# Side-chain replacements in a minibinder against a Shewanella YceI-like protein

The target is a lipid/polyisoprenoid-binding YceI-like domain-containing protein from Shewanella.

Target sequence: MKSVIAGLLLIPLSFITSAADWNVANDESKVNFVSIKKGDIAEVHHFKTISGMLNEKGEFKLTVSLASVDTNIEIRDERMGSLLFEVDKFPKLTLTAQVDTKLLKKLSVGDSTITTVEGVVDLHGKKVKLPFTVSIAKLSNSNLLVASAVPVIVNSDSFGLTQGIEKLREIAGLSAISKAVPVSFILNLKK

Starting binder, the initial reference: MTKAERILKKASKTLRRLKRKSRQTSGKARRKMKKAYRLLKKQKKDYADFVEEVGDNEDELDEPDKYELEKLRETMNYLFYEAEQLFKENQ

The two are predicted to dock like this:
Amino acid sequence: MKSVIAGLLLIPLSFITSAADWNVANDESKVNFVSIKKGDIAEVHHFKTISGMLNEKGEFKLTVSLASVDTNIEIRDERMGSLLFEVDKFPKLTLTAQVDTKLLKKLSVGDSTITTVEGVVDLHGKKVKLPFTVSIAKLSNSNLLVASAVPVIVNSDSFGLTQGIEKLREIAGLSAISKAVPVSFILNLKK
Amino acid sequence: MTKAERILKKASKTLRRLKRKSRQTSGKARRKMKKAYRLLKKQKKDYADFVEEVGDNEDELDEPDKYELEKLRETMNYLFYEAEQLFKENQ
């Protein structure tokens, strides 16, 4: 009546757990921008192709294919690619940011929080730091929803885009196109 | 389909014809390019005239509102710009 089998305890395989990276789900995400023409005519546009990743260290990267711009006017989309973004030379917009990992860890399923994150936007060969005030909602253990809580205002001068905007203005026969561009987004991150 | 959209559809067809002729090297193709370019210029004017007409009667018609008409005018201007570039490149 002596069990000396205590040393044969089924040691569960210690998995080296790496939290799976969060990935931006392109089909459930949107990056919008607003063009304002003649002072008061606004249109909302978007990019069809985006990708991104958030790792366990809180390092976030978003990539936008600039050739994927969709203004619902195909010939305008082509001219924006060639004359504004210069997609042969600068095919992508990238955003890199550090997200507070403590904030992410404290977020329970069903909860949300608003935070401001400094991001570096690389667009048209220019790197600019911008604040991003976002709402982060944890929908499940495998799904984060990140939305702009306020628009991000992009100034064309900061990215060397003003000459391209003026060229598009001339082509379009418009009196003005705003150099201040509101940007909004909703990003669906999945594990 | 609205009248504004029909004018733009005709302009898009004219631009496609101009593109096809621009890839040909004959004198006949060059003359047809010039004809297509002039037609597109007329279509641009026809659209501008139509927008002015709709502005006078905007609440009575089954046409797009003024913001949509401006978007469609922008489309016409891009079509004509493309035609101008093709025409200049084949001079």

All structures and binding effects described here are computed, not measured.

## The target-facing side of helix 3

The first design combines E70Y, K71R and Y81E in binder helix 3 and is predicted to weaken binding greatly. In the reference, E70 pairs with target K38, K71 lies against target E43 and I73, and Y81 rests on target R79 and I171. The variant cannot be placed reliably, and no single replacement can be blamed.

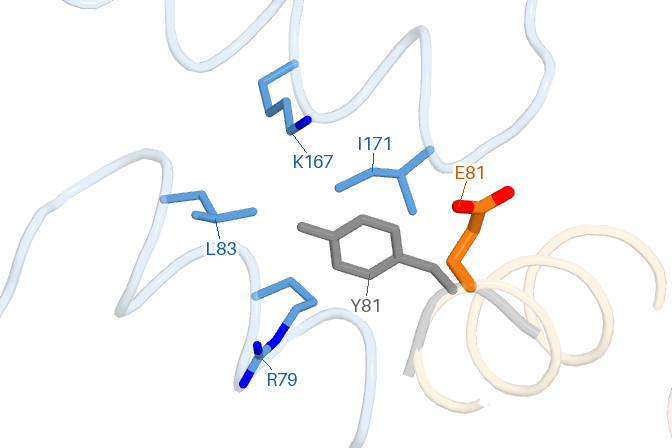
Y81E overlaid on the earlier pose near target R79, L83, K167 and I171, with the old side chain gray, the new one orange and target residues blue. The close-ups each come from a single predicted structure, whose polar contacts are dashed; the discussion ignores those that don't recur across predictions.

With E74F alone, computed binding drops sharply. Binder E74 forms salt bridges with target K37 and R76, despite the nearby like charge of target E43. The variant has no dependable pose, but a bulky, uncharged ring probably cannot substitute for this charge pairing.

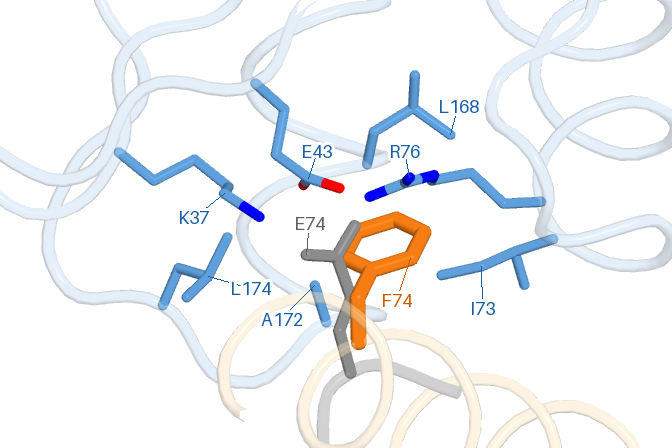
E74F overlaid on the earlier pose, with target K37, E43, R76 and A172.

The pair N77F and Y78A is strongly disfavored by the calculation. Binder N77 hydrogen-bonds to the backbone of target A172, while Y78 nestles among target I75, R76, R79, L168 and I171. Losing either the amide or the ring could explain why no convincing complex emerges.

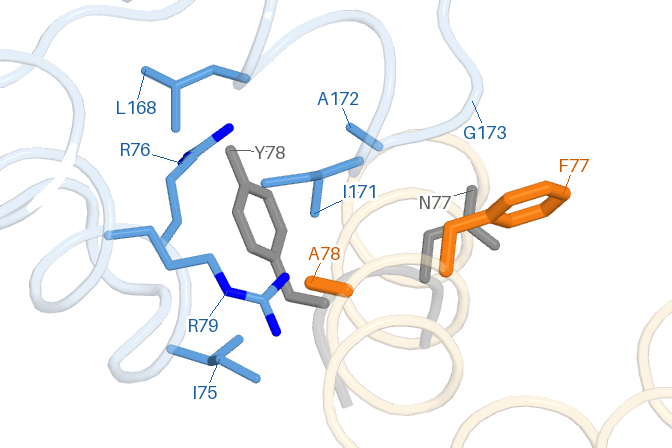
Y78A and N77F beside target I75, R76, R79, L168, I171 and A172.

On its own, K71R is predicted to strengthen binding, and this design becomes the reference. Arginine keeps the contact with target I73 and adds a hydrogen bond to the backbone of target N72, plausibly through its longer reach and extra donors. The first design's loss therefore likely involves E70Y, Y81E or both.

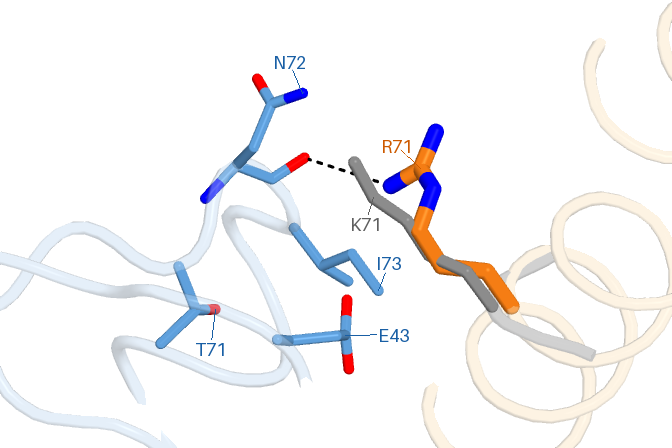
K71R with target E43, T71, N72 and I73.

## The flanks of the interface

Computed binding goes up with S12D in helix 1 and K35R in helix 2, and both are carried forward. Position 12 makes no lasting target contact in either form. R35, unlike the lysine, forms salt bridges with target E74 and E78, making it the likelier contributor, though it is not tested alone. Elsewhere, binder E58 gains a salt bridge to target K38, and binder R73 loses its hydrogen bonds to the target backbone.

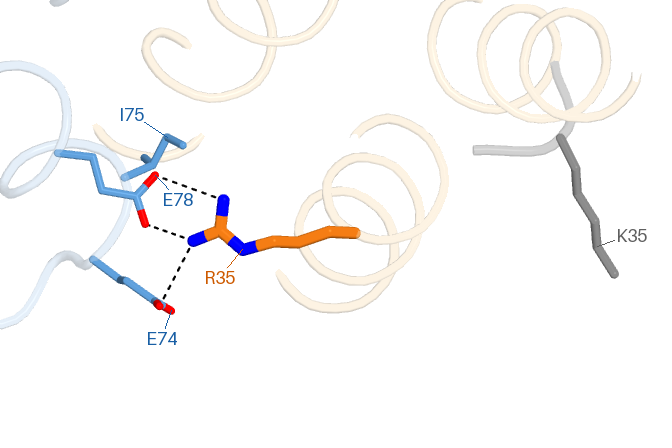
K35R near target E74, I75 and E78, with the old binder overlaid on the new pose.

Combining E58P in a loop with Y67K in helix 3 is predicted to be neutral, so the reference stays. Proline gives up the salt bridge to target K38. Y67 lies against target I41 and hydrogen-bonds to target E43, whereas lysine only grazes target A42. These interactions appear dispensable.

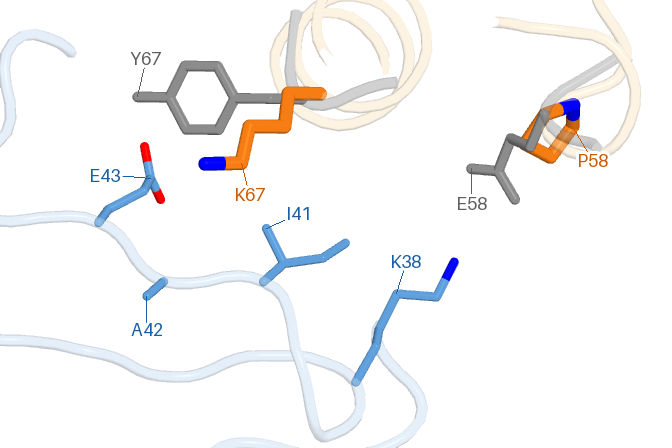
Y67K and E58P with target K38, I41, A42 and E43.

## The middle and end of helix 3

Together, E74A and Y81R are predicted to be highly deleterious. Alanine removes the carboxylate that pairs with target K37 and R76, while arginine puts a positive charge where tyrosine meets target R79, L83 and I171. No reliable pose results. Lost charge pairing would agree with E74F, but repulsion from target R79 may also contribute.

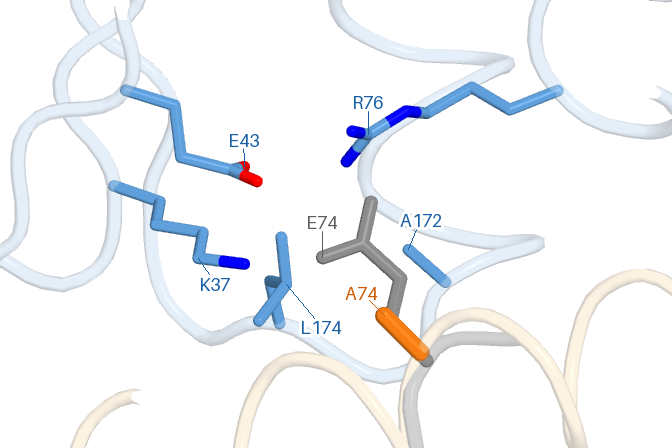
E74A overlaid on the earlier pose, with target K37, E43, R76 and A172.

The single replacement Y78D lowers computed binding steeply. Tyrosine spans target I75, R76, R79, L168, I171 and A172, but aspartate reaches only I75. Despite its arginines, this site seems to need nonpolar bulk, and a short carboxylate would be costly to shield from water.

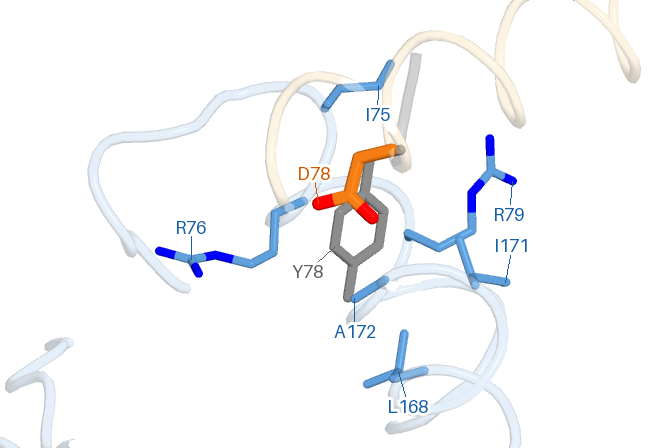
Y78D among target I75, R76, R79, L168, I171 and A172.

The calculation heavily disfavors L79F with E82L. Position 79 touches target I75 before and after. Leucine at 82 lies against target I75 and R79 but cannot keep glutamate's salt bridge to R79, and binder R35 also loses its bridges to target E74 and E78. Added nonpolar surface apparently fails to repay the lost charge pairs.

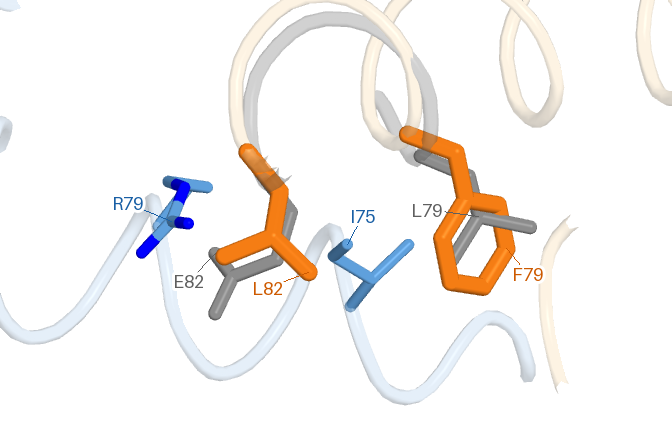
E82L and L79F against target I75 and R79.

A design with R23K in helix 1 and Y78W is predicted to weaken binding. Position 23 has no persistent target contact, and tryptophan meets the same target residues as tyrosine. However, binder E58, R71 and E74 lose contacts with target K38, I73 and R76, respectively, suggesting that the larger ring shifts the surrounding interface.

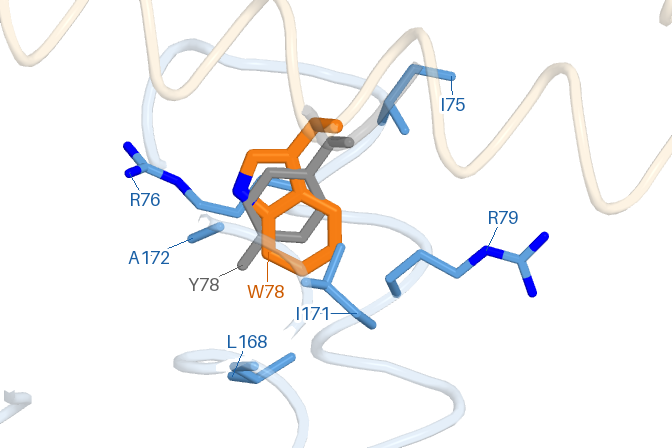
Y78W among target I75, R76, R79, L168, I171 and A172.

## The target's strand patch and the site around binder position 78

Y67F leaves computed binding essentially unchanged and is not kept. Phenylalanine still rests on target I41 and E43 but lacks the hydrogen bond to E43, and binder E58 loses its bridge to target K38. The tyrosine hydroxyl seems to add little.

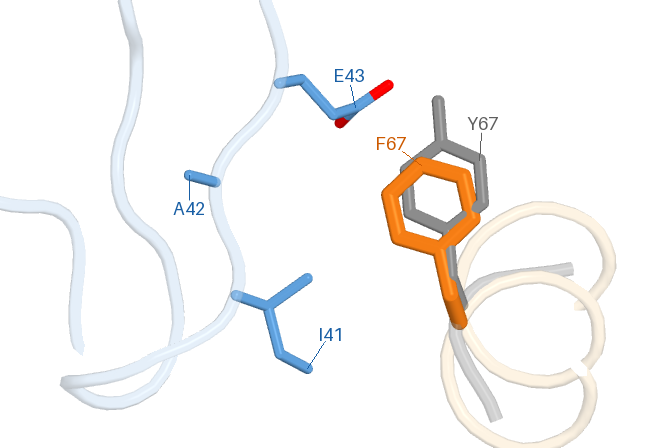
Y67F with target I41, A42 and E43.

Computed binding goes down with Y67W and E70W. Both tryptophans settle on target I41, while the hydrogen bond to target E43 and the bridges from binder E70 and E58 to target K38 disappear. Since position 67 tolerates other residues, losing the acid at 70 is the likelier cause, though crowding is also possible.

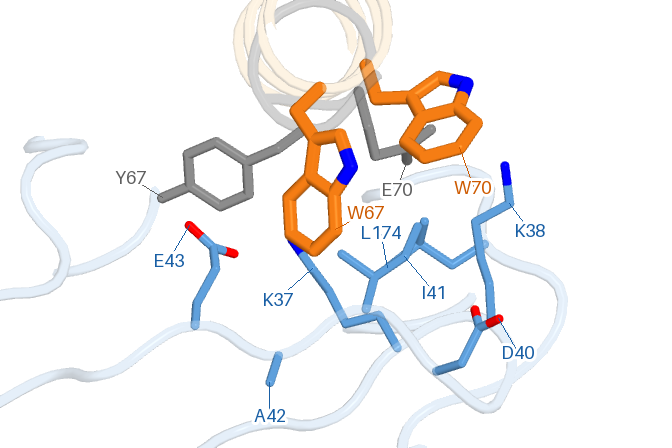
E70W and Y67W near target K37, K38, I41 and E43.

The combination of L39M in helix 2 with K66R and E70D in helix 3 is predicted to be beneficial and becomes the reference. Positions 39 and 66 previously make no stable target contact. Now M39 brushes target E74 and I75, and R66 forms a salt bridge with target D40. D70 keeps the bridge to target K38, adds one to K37, and touches target I41 instead of L174. Better charge matching plausibly explains the gain, but no replacement is isolated.

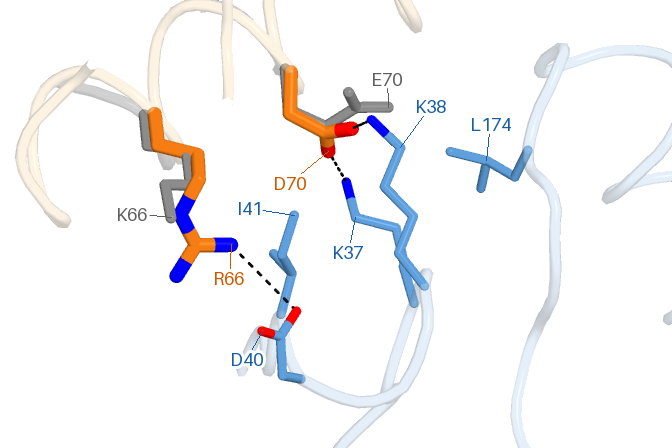
E70D and K66R with target K37, K38, D40, I41 and L174.

R66Q with Y78N is predicted to weaken binding severely. Glutamine loses the bridge to target D40, asparagine retains only target I75 from tyrosine's broad footprint, and binder D70 loses its bridge to target K37. The result echoes Y78D, although either replacement may contribute.

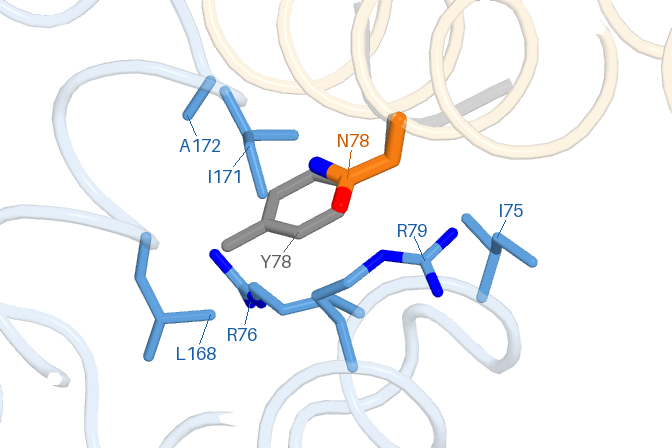
Y78N among target I75, R76, R79, L168, I171 and A172.

Pairing E52A in helix 2 with Y67D is neutral in the calculation, and the reference stands. Neither residue at 52 engages the target. Aspartate at 67 loses tyrosine's hydrogen bond to the backbone of target D40 and only skims target I41, again suggesting a permissive position.

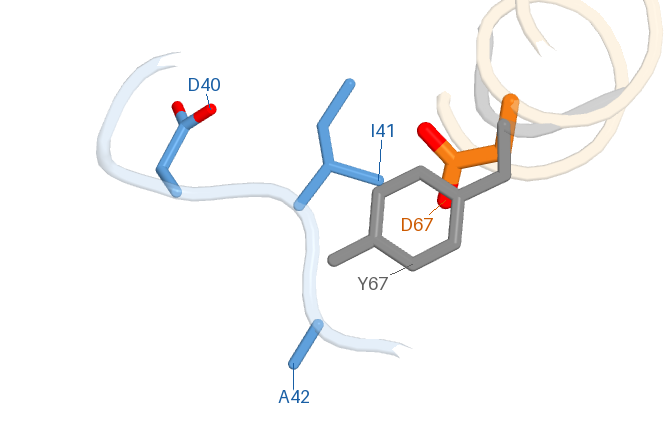
Y67D beside target D40, I41 and A42.

With Y67D and Y78L, computed binding stays about level, and neither is adopted. D67 touches target I41 without the hydrogen bond to target D40. Leucine at 78 no longer reaches target R79 or L168 but still covers I75, R76, I171 and A172. A medium-sized hydrophobic side chain thus seems sufficient, even without a ring.

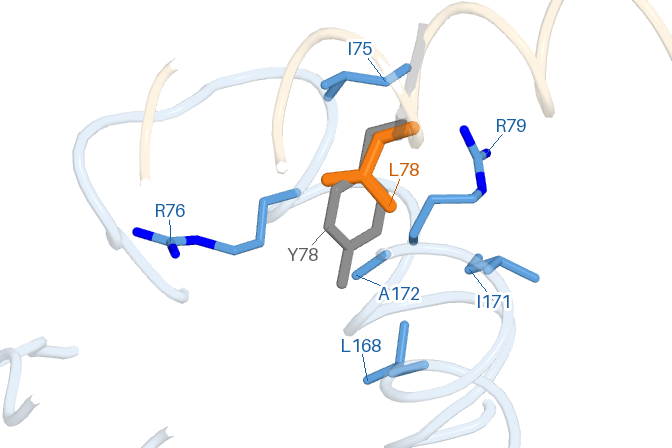
Y78L among target I75, R76, R79, L168, I171 and A172.

A design carrying D12T, Y67D and E68A is strongly disfavored by the calculation. Positions 12 and 68 have no lasting target contact before or after, and position 67 lets go of target D40 and I41. Binder R35 loses its bridges to target E74 and E78, while binder E82 approaches the like charge of target E78. Because Y67D is tolerated elsewhere, an indirect effect of D12T or E68A is plausible, but their contacts do not explain it.

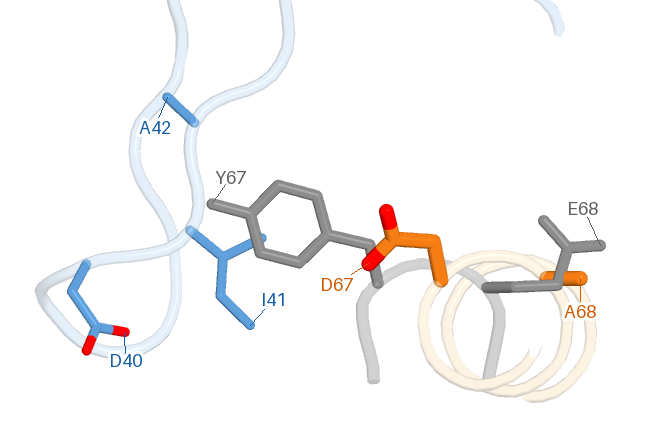
Y67D and E68A with target D40, I41 and A42.

## The interface as a whole

The best design carries S12D, K35R, L39M, K66R, E70D and K71R. It is predicted to bind far more strongly than the starting binder, with a confidently modelled interface.

Final sequence: MTKAERILKKADKTLRRLKRKSRQTSGKARRKMKRAYRMLKKQKKDYADFVEEVGDNEDELDEPDRYELDRLRETMNYLFYEAEQLFKENQ

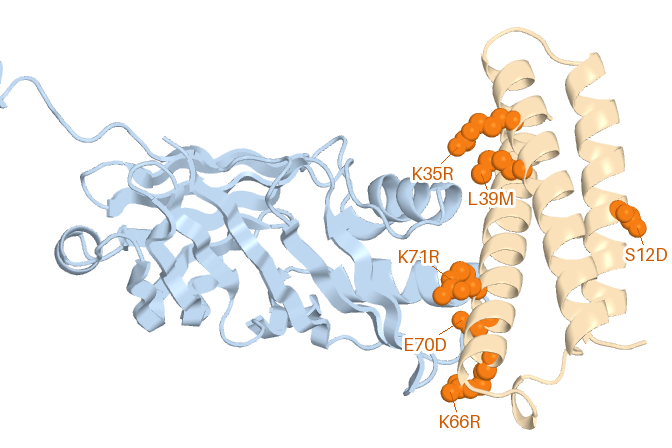
The final complex, with the target pale blue, the binder pale orange and side chains that differ from the start as orange spheres.

The predictions favor a helix 3 that combines a hydrophobic anchor with matched charges. Binder position 78 suits tyrosine or leucine against the target surface around I75, I171 and A172. Designs with small or short polar residues there fare much worse, and the one with tryptophan fares worse. Nearby, the favored designs retain binder N77 for its hydrogen bond to the target backbone, and T75, L79 and Y81 for packing, though none is tested alone.

Around this anchor, the calculation favors acids at binder 70, 74 and 82, facing target K37 and K38, K37 and R76, and R79, respectively. It favors arginine at binder 71, beside target E43 and I73, and designs with arginines at 35 and 66, which reach target E74 and E78, and D40, respectively. Binder position 67 accepts varied chemistry, and the salt bridge from 58 appears optional. The changes to avoid are trading the paired acids for nonpolar or aromatic residues and removing hydrophobic bulk from position 78.